Student: What surface does this nanobody cover on its target, a PF13711 domain protein from Selenomonas?

Target: MVKSLPTWGELFGYRLFFWSNENDEPVHIHVCKGVPTPNATKIWIPPTGNPIVAHNHSGIPTKDLNRLLKGIAANKESIVYSWYQHFGRL

Starting nanobody: QVQLQESGGGLVQPGGSLRLSCAASGRTSGIILMSWFRQAPGKEREFVAVALVLSGRTFYADSVQGRFTVSRDDAKNTVYLQMNSLKPEDTAVYYCAILKPGGPLLYEDYWGQGTQVTVSS

In silico complex, binder last:
Amino acid sequence: MVKSLPTWGELFGYRLFFWSNENDEPVHIHVCKGVPTPNATKIWIPPTGNPIVAHNHSGIPTKDLNRLLKGIAANKESIVYSWYQHFGRL
Amino acid sequence: QVQLQESGGGLVQPGGSLRLSCAASGRTSGIILMSWFRQAPGKEREFVAVALVLSGRTFYADSVQGRFTVSRDDAKNTVYLQMNSLKPEDTAVYYCAILKPGGPLLYEDYWGQGTQVTVSS
Repeated sequence: MVKSLPTWGELFGYRLFFWSNENDEPVHIHVCKGVPTPNATKIWIPPTGNPIVAHNHSGIPTKDLNRLLKGIAANKESIVYSWYQHFGRL
Repeated sequence: QVQLQESGGGLVQPGGSLRLSCAASGRTSGIILMSWFRQAPGKEREFVAVALVLSGRTFYADSVQGRFTVSRDDAKNTVYLQMNSLKPEDTAVYYCAILKPGGPLLYEDYWGQGTQVTVSS
């Protein structure tokens, strides 16, 4: 059985998505190229300031990661909205 | 730190219209989004509409798409819900909610007390 994976969208050929589990963690988004894996790169999205790389275990190259961080910052509102919709709140 | 007050609810016939308002007061800086939810008796609260503050983008539940319009008056910290072509299934208590910063990585939500909308002959 494959988990349901709510996808926010794509930036620069990378898929931005949330895992389908309920969680108590701060707002974050995962990034992968191709099929999502458990080590997909994780990025915190704080309410103020820039996104923060929680980890890059999937090894996204630095150039791409920097572009992704800028793109995530520019789309913060939409990503945060999607996070709360995914968990059935606000 | 933020107070939300809904208004504009009432009794209306099917096909009618209502405009709801939600005024935010207190520490209103940094609001990220303003949204509407509703709860019918015996049902779970459900999403209706949202306005994103910086971009101005709006999103709607499928059940209200094309009939309801959310808008904001930034100067007054007020969000509106224009409800057209109302149906009996729109009967619910309508809640306004906002999201703002709550800490270094955390968001906080605030909710109003609700306003009753009843669509009936």

Tutor: It covers a helix bearing the target's Glu77, Tyr81 and Tyr84, the terminal Leu90, and a neighboring patch around Pro26, Trp44, Pro46 and Pro47. Numbering runs sequentially along each chain, without an antibody scheme. All structures and outcomes here are computed, so real binding may differ.

Student: The first mutant combines S35A, L99M and P104I. The binder's Leu99 rests on the target's Tyr84 and Leu90, Ser35 grazes Leu90, and Pro104 grazes Pro46 and Pro47.

Tutor: It ranks far below the start. Met99 adds the target's Val80, while the other two still barely make contact. A more flexible side chain or the loss of proline's rigidity may cost more than that gains.

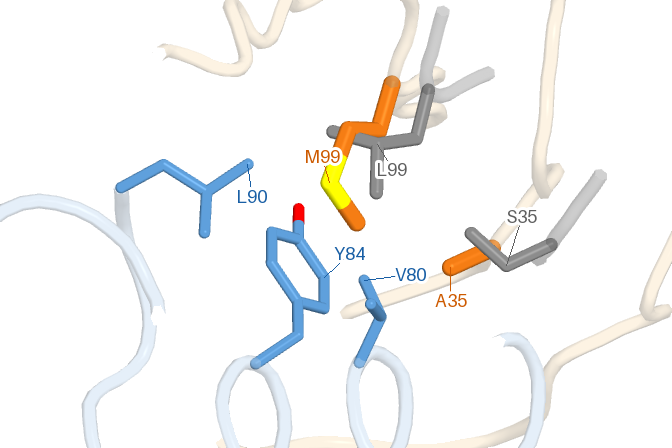
L99M and S35A near the target's Val80, Tyr84 and Leu90, with old side chains gray, new ones orange and target residues blue. These views use one predicted model apiece and draw its polar contacts as dashes; the discussion ignores those that don't recur across predictions.

Student: What about I32L in CDR1, where isoleucine only brushes the target's Pro47 and Glu77?

Tutor: It outperforms the start in silico and becomes the working design. Leu32 settles against the target's Glu77 and Val80, probably because branching farther from the backbone suits that space.

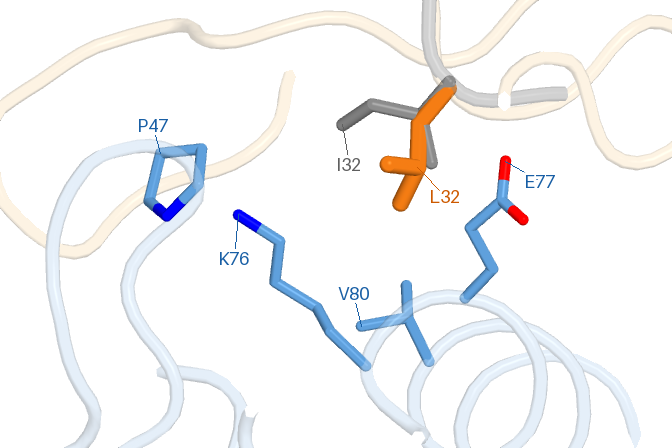
I32L with the target's Pro47, Lys76, Glu77 and Val80.

Student: Next come L99I and L105W in CDR3. Leu99 meets the target's Tyr84 and Leu90, and Leu105 meets Pro26, Trp44 and Pro46.

Tutor: Predicted binding is weaker than the working design's. Ile99 keeps its partners, while Trp105 holds the target's Trp44 and trades both prolines for Ile52. That trade may not pay here.

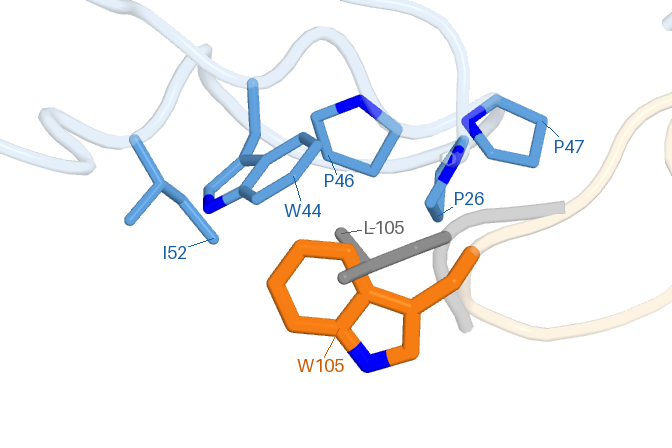
L105W with the target's Pro26, Trp44, Pro46, Pro47 and Ile52.

Student: And L52R in CDR2? The binder's Leu52 lies against the target's Glu77.

Tutor: It ranks much lower. Arg52 touches the target's Glu77, Ser78 and Tyr81 but forms no salt bridge, so its charge may be partly buried without compensation.

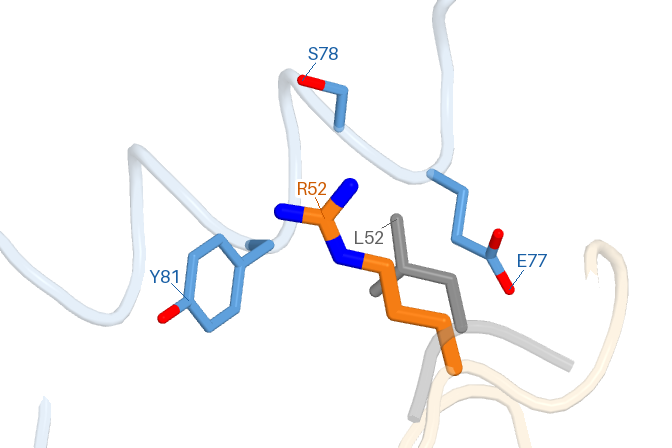
L52R with the target's Glu77, Ser78 and Tyr81.

Student: E108K reverses a binder charge that has no steady contact with the target.

Tutor: The ranking is essentially unchanged, and the working design stays. Lys108 finds no steady partner either.

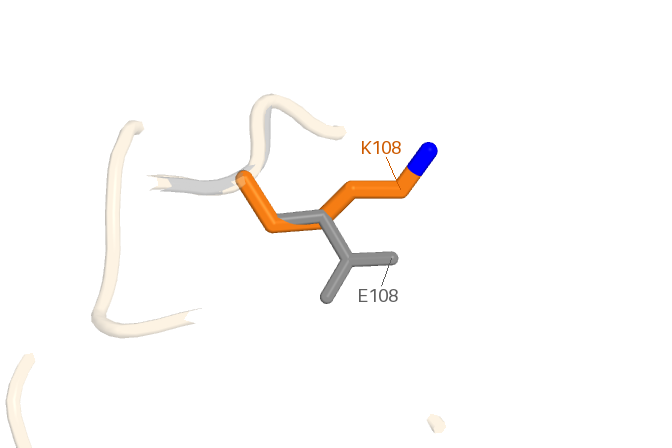
E108K, with no target residue close enough to draw.

Student: What does Y107V do? The binder's Tyr107 sits among the target's Val27, Pro46, Pro47 and Val80, and hydrogen-bonds to the backbone of Ile45 and Pro46.

Tutor: It underperforms badly in silico, and its position on the target becomes uncertain. Valine lacks both the ring and the hydroxyl, which suggests that tyrosine anchors the loop.

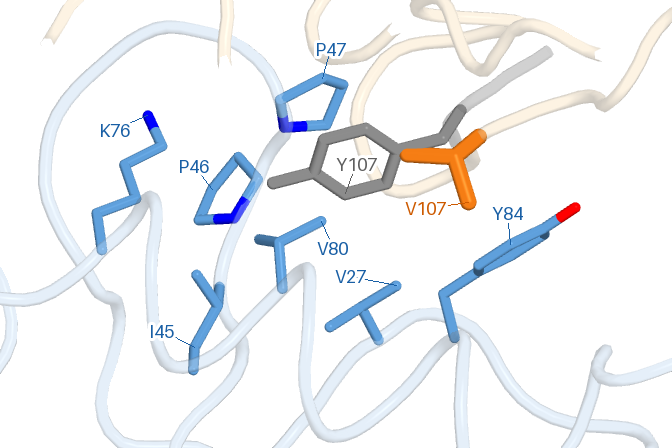
Y107V with the target's Val27, Ile45, Pro46, Pro47 and Val80.

Student: Suppose L99I, L105W and E108K come together, changing the leucines on the target's Tyr84 and Trp44 patches and the unpartnered glutamate.

Tutor: This mutant ranks higher, and all three enter the working design. Ile99 and Trp105 have the same partners as in the earlier pair, and Lys108 skims the target's Leu90. The binder's Phe37 shifts from Leu90 to Tyr84. Neither the pair nor the lysine helps separately, so they seem to cooperate, perhaps by reseating CDR3.

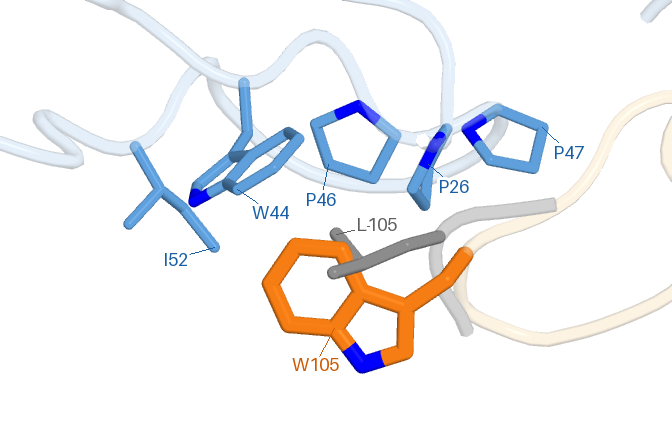
L105W with the target's Pro26, Trp44, Pro46, Pro47 and Ile52.

Student: Now L33V with D109E. The binder's Leu33 spans the target's Glu77, Val80 and Tyr81, while Asp109 hydrogen-bonds to Tyr84 and touches Leu90.

Tutor: Predicted binding is much weaker. Val33 retains only the target's Tyr81, and Glu109 keeps its hydrogen bond but leaves Leu90. Lost packing at either position could be responsible.

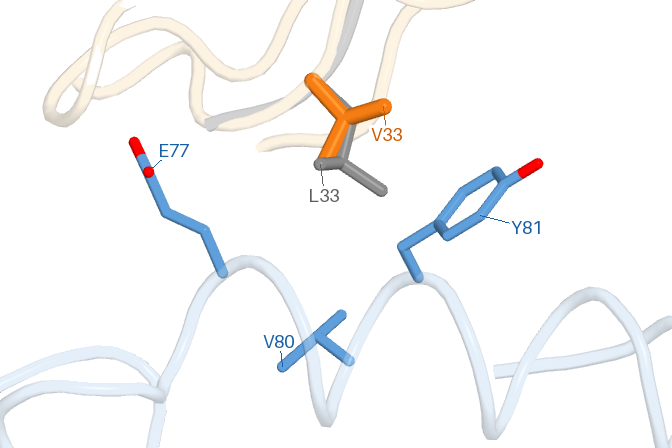
L33V with the target's Glu77, Val80 and Tyr81.

Student: How about L52S with P104L? The binder's Leu52 now covers the target's Glu77 and Ser78, and Pro104 lightly touches Pro46 and Pro47.

Tutor: The mutant falls far in the ranking and has no reliable placement. Serine removes nonpolar surface and leucine may loosen CDR3, but their effects cannot be separated.

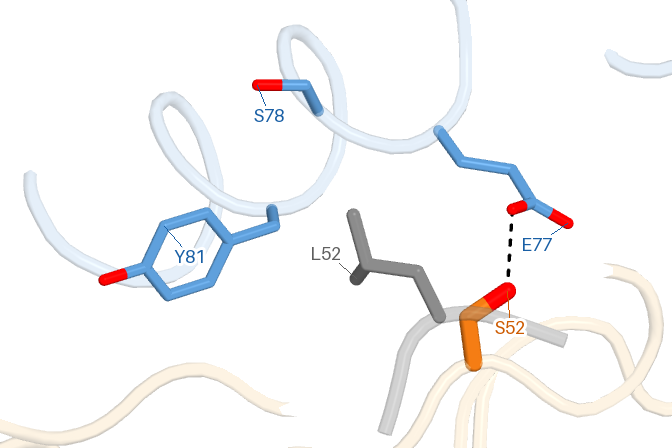
L52S with the target's Glu77, Ser78 and Tyr81.

Student: Then L33I with Y107K? The binder's Leu33 lies on the target's helix, and Tyr107 beside its Pro46 and Pro47, now also reaching Leu90.

Tutor: It underperforms heavily in silico, again without a dependable binding position. Lysine would put a charge among nonpolar residues, though Ile33 may contribute too.

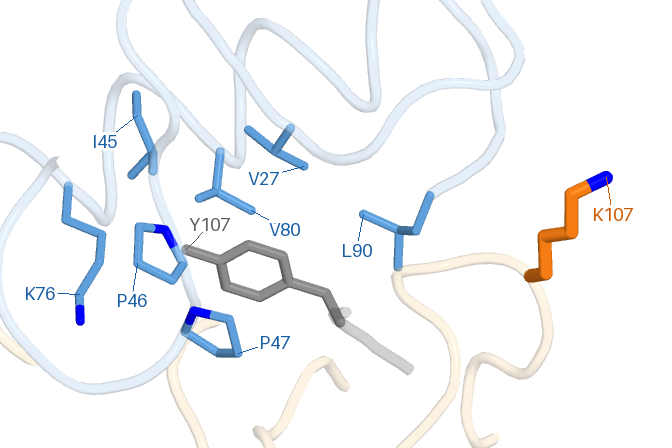
Y107K laid onto the earlier design's pose, near the target's Val27, Pro46, Pro47 and Val80.

Student: Consider L52M, F59W and L106F. The binder's Leu52 touches the target's Glu77 and Ser78, Phe59 touches Tyr81, and Leu106 touches Pro26.

Tutor: It ranks about level, so none is kept. All those contacts persist, and Met52 adds the target's Tyr81. These sites appear to tolerate other hydrophobic residues, at least in combination.

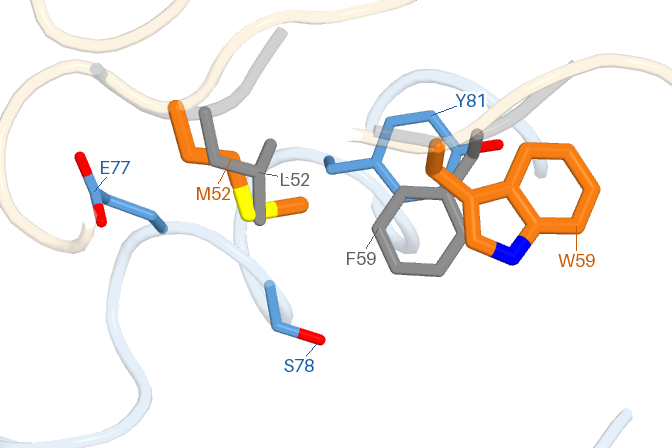
L52M and F59W with the target's Glu77, Ser78 and Tyr81.

Student: What of V50L with L54K? The binder's Val50 meets the target's Tyr81, and Leu54 leans on Glu77 with a backbone hydrogen bond to it.

Tutor: Predicted binding weakens sharply. Both keep their contacts, Lys54 gains no salt bridge, and the binder's Leu33 loses the target's Val80. Leu50 might crowd its neighbors, but the cause is unclear.

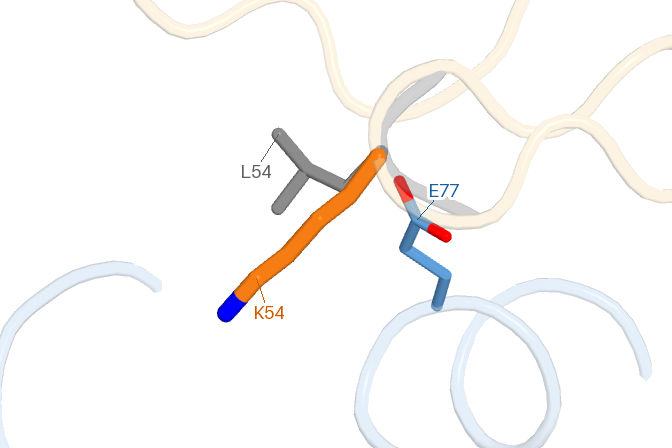
L54K with the target's Glu77.

Student: And V53R alone? The binder's Val53 hydrogen-bonds to the target's Glu77 through its backbone.

Tutor: It ranks far lower. That bond survives, but arginine adds no contact, and the binder's Asp109 loses its hydrogen bond to the target's Tyr84. The whole nanobody may sit slightly differently.

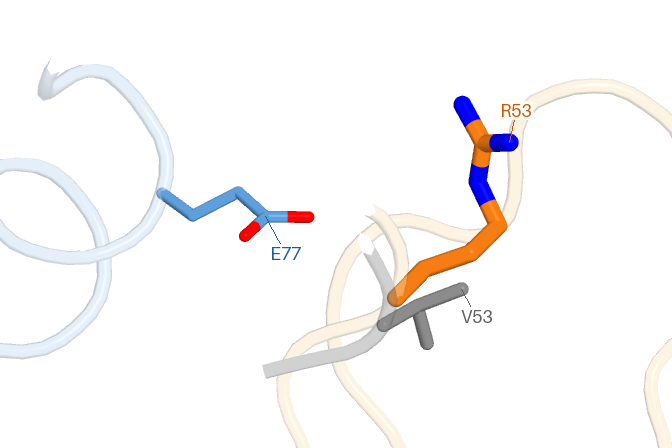
V53R with the target's Glu77.

Student: L52D and P104R put charges where the binder's leucine meets the target's Glu77 and Ser78, and where its proline grazes Pro46 and Pro47.

Tutor: The mutant underperforms by a wide margin in silico, with no trustworthy pose. Asp52 could repel the target's Glu77, although losing the binder's proline may also matter.

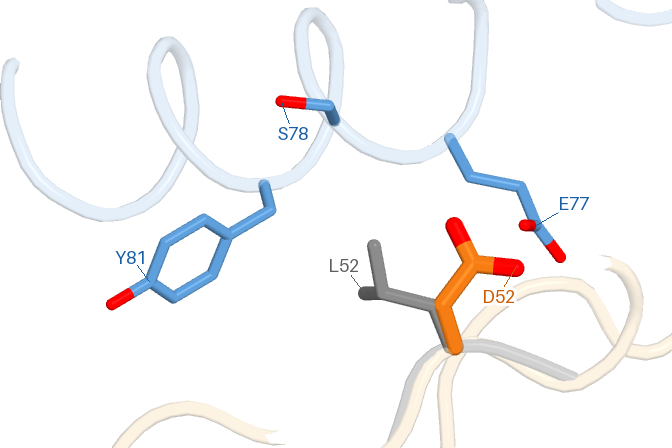
L52D laid onto the earlier design's pose, near the target's Glu77, Ser78 and Tyr81.

Student: Next are L33M, I99L and K108Y. The binder's Leu33 contacts the target's Glu77, Val80 and Tyr81, Ile99 contacts Tyr84 and Leu90, and Lys108 brushes Leu90.

Tutor: Predicted binding is far weaker. Met33 loses the target's Glu77, while Leu99, Tyr108 and the unchanged Tyr107 all lose Leu90. The fit around the target's last residue seems to loosen.

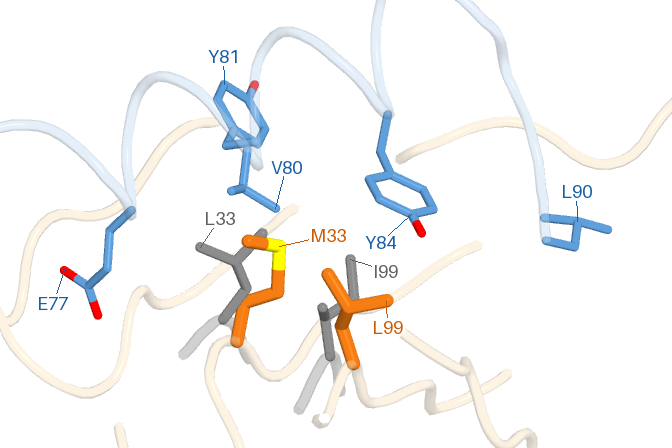
L33M and I99L with the target's Glu77, Val80, Tyr81, Tyr84 and Leu90.

Student: What about just K108I, given that the lysine only skims the target's Leu90?

Tutor: It ranks lower. Ile108 has no stable partner, the binder's Phe37 returns to the target's Leu90, and Asp109 loses its bond to Tyr84. Lysine apparently supports the surrounding contacts indirectly.

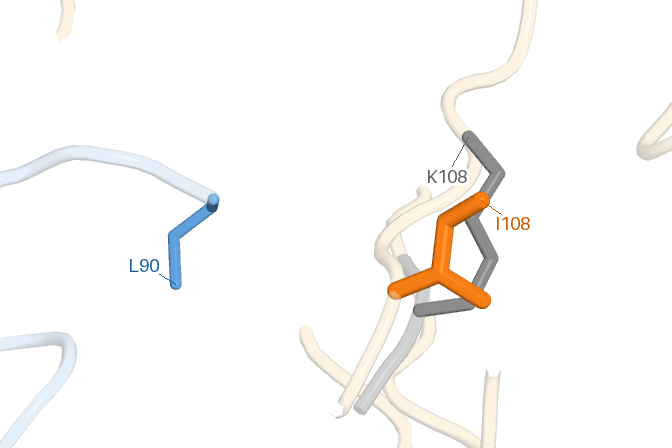
K108I with the target's Leu90.

Student: Take V53A, S55A and P104M. The binder's Val53 and Ser55 bond to the target's Glu77 by their backbones, Ser55 also by its hydroxyl, and Pro104 grazes Pro46 and Pro47.

Tutor: It underperforms in silico. Ala53 keeps its bond and Met104 stays marginal, but Ala55 loses both bonds to the target's Glu77. That is a plausible cause, though not isolated.

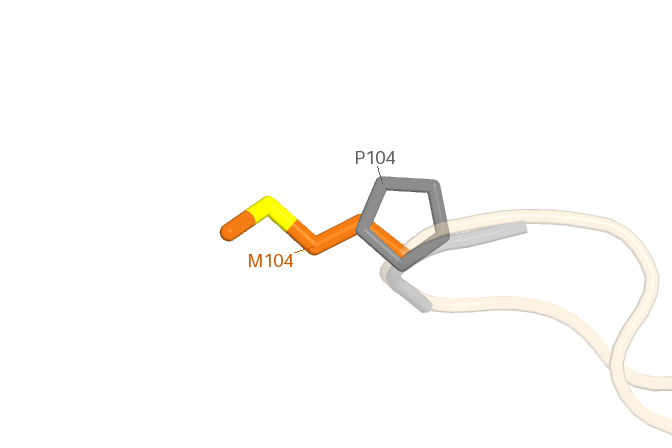
P104M, with no target residue close enough to draw.

Student: How do L54Y and L106R fare? The binder's Leu54 rests on and bonds to the target's Glu77, and Leu106 rests on Pro26.

Tutor: Predicted binding is stronger, and both join the working design. Tyr54 preserves leucine's contacts. Arg106 keeps the target's Pro26, forms a salt bridge with Asp24, and hydrogen-bonds to the backbone of Asp24 and Leu90. These links may outweigh repulsion from the target's nearby Arg89, though Tyr54 could share the credit.

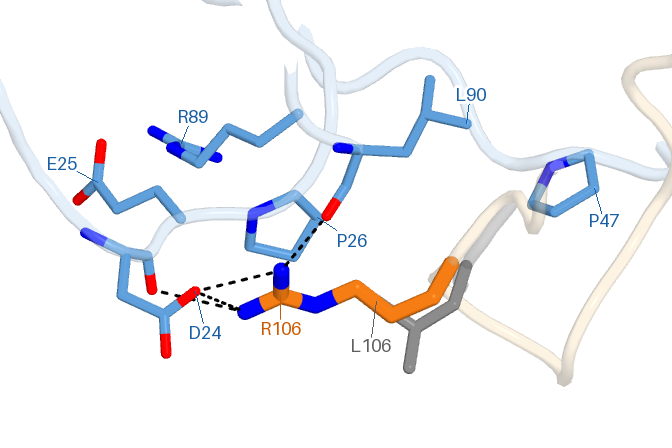
L106R with the target's Asp24, Glu25, Pro26, Arg89 and Leu90.

Student: And R106K, Y107F and D109E? The binder's Arg106 pairs with the target's Asp24, Tyr107 bonds to the Ile45 and Pro46 backbone, and Asp109 meets Tyr84 and Leu90.

Tutor: Conservative as they look, the mutant ranks much lower. Lys106 only brushes the target's Pro47, Phe107 keeps its packing without the hydrogen bonds, and Glu109 leaves Leu90. Precise polar geometry probably matters here.

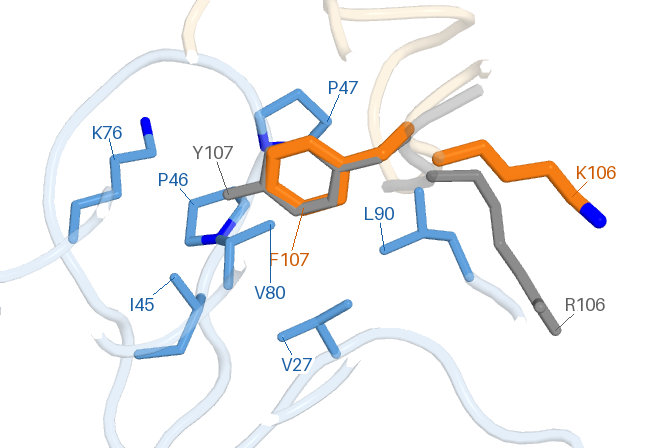
Y107F and R106K near the target's Val27, Ile45, Pro46, Pro47 and Leu90.

Student: Which design is best overall?

Tutor: The one carrying I32L, L54Y, L99I, L105W, L106R and E108K. It ranks far above the start, with a confidently predicted interface in which Leu32 now lies against the target's Lys76.

Final nanobody: QVQLQESGGGLVQPGGSLRLSCAASGRTSGILLMSWFRQAPGKEREFVAVALVYSGRTFYADSVQGRFTVSRDDAKNTVYLQMNSLKPEDTAVYYCAIIKPGGPWRYKDYWGQGTQVTVSS

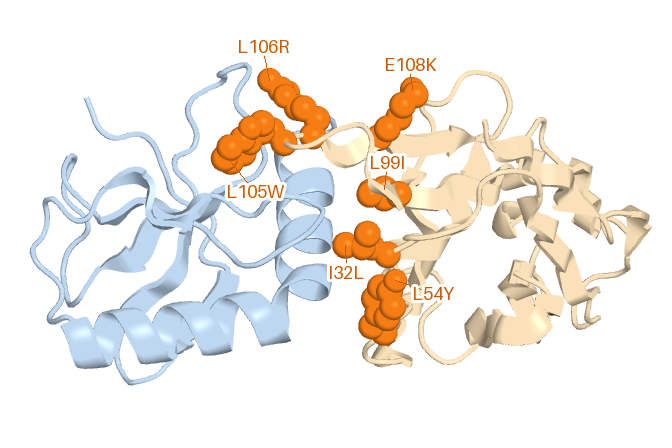
The final complex, with the target pale blue, the binder pale orange and side chains that differ from the start as orange spheres.

Student: So what does this target want from a binder?

Tutor: Along its helix, the predictions favor hydrophobic cover from the binder's Leu32, Leu33, Val50, Leu52, Phe47 and Phe59, with the backbone at 53 to 55 and the Ser55 hydroxyl holding the target's Glu77. In CDR3, they favor Tyr107 for both ring and hydroxyl, Arg106 facing the target's Asp24, Asp109 facing Tyr84, and Ile99, Trp105 and Lys108 as a set.

They disfavor shrinking the binder's Tyr107 and placing arginine at 52 or 53, despite the nearby glutamate. Every mutant replacing the binder's Leu33, Pro104 or Asp109 also ranks lower, but always alongside other mutations, so the case for keeping those three is less certain.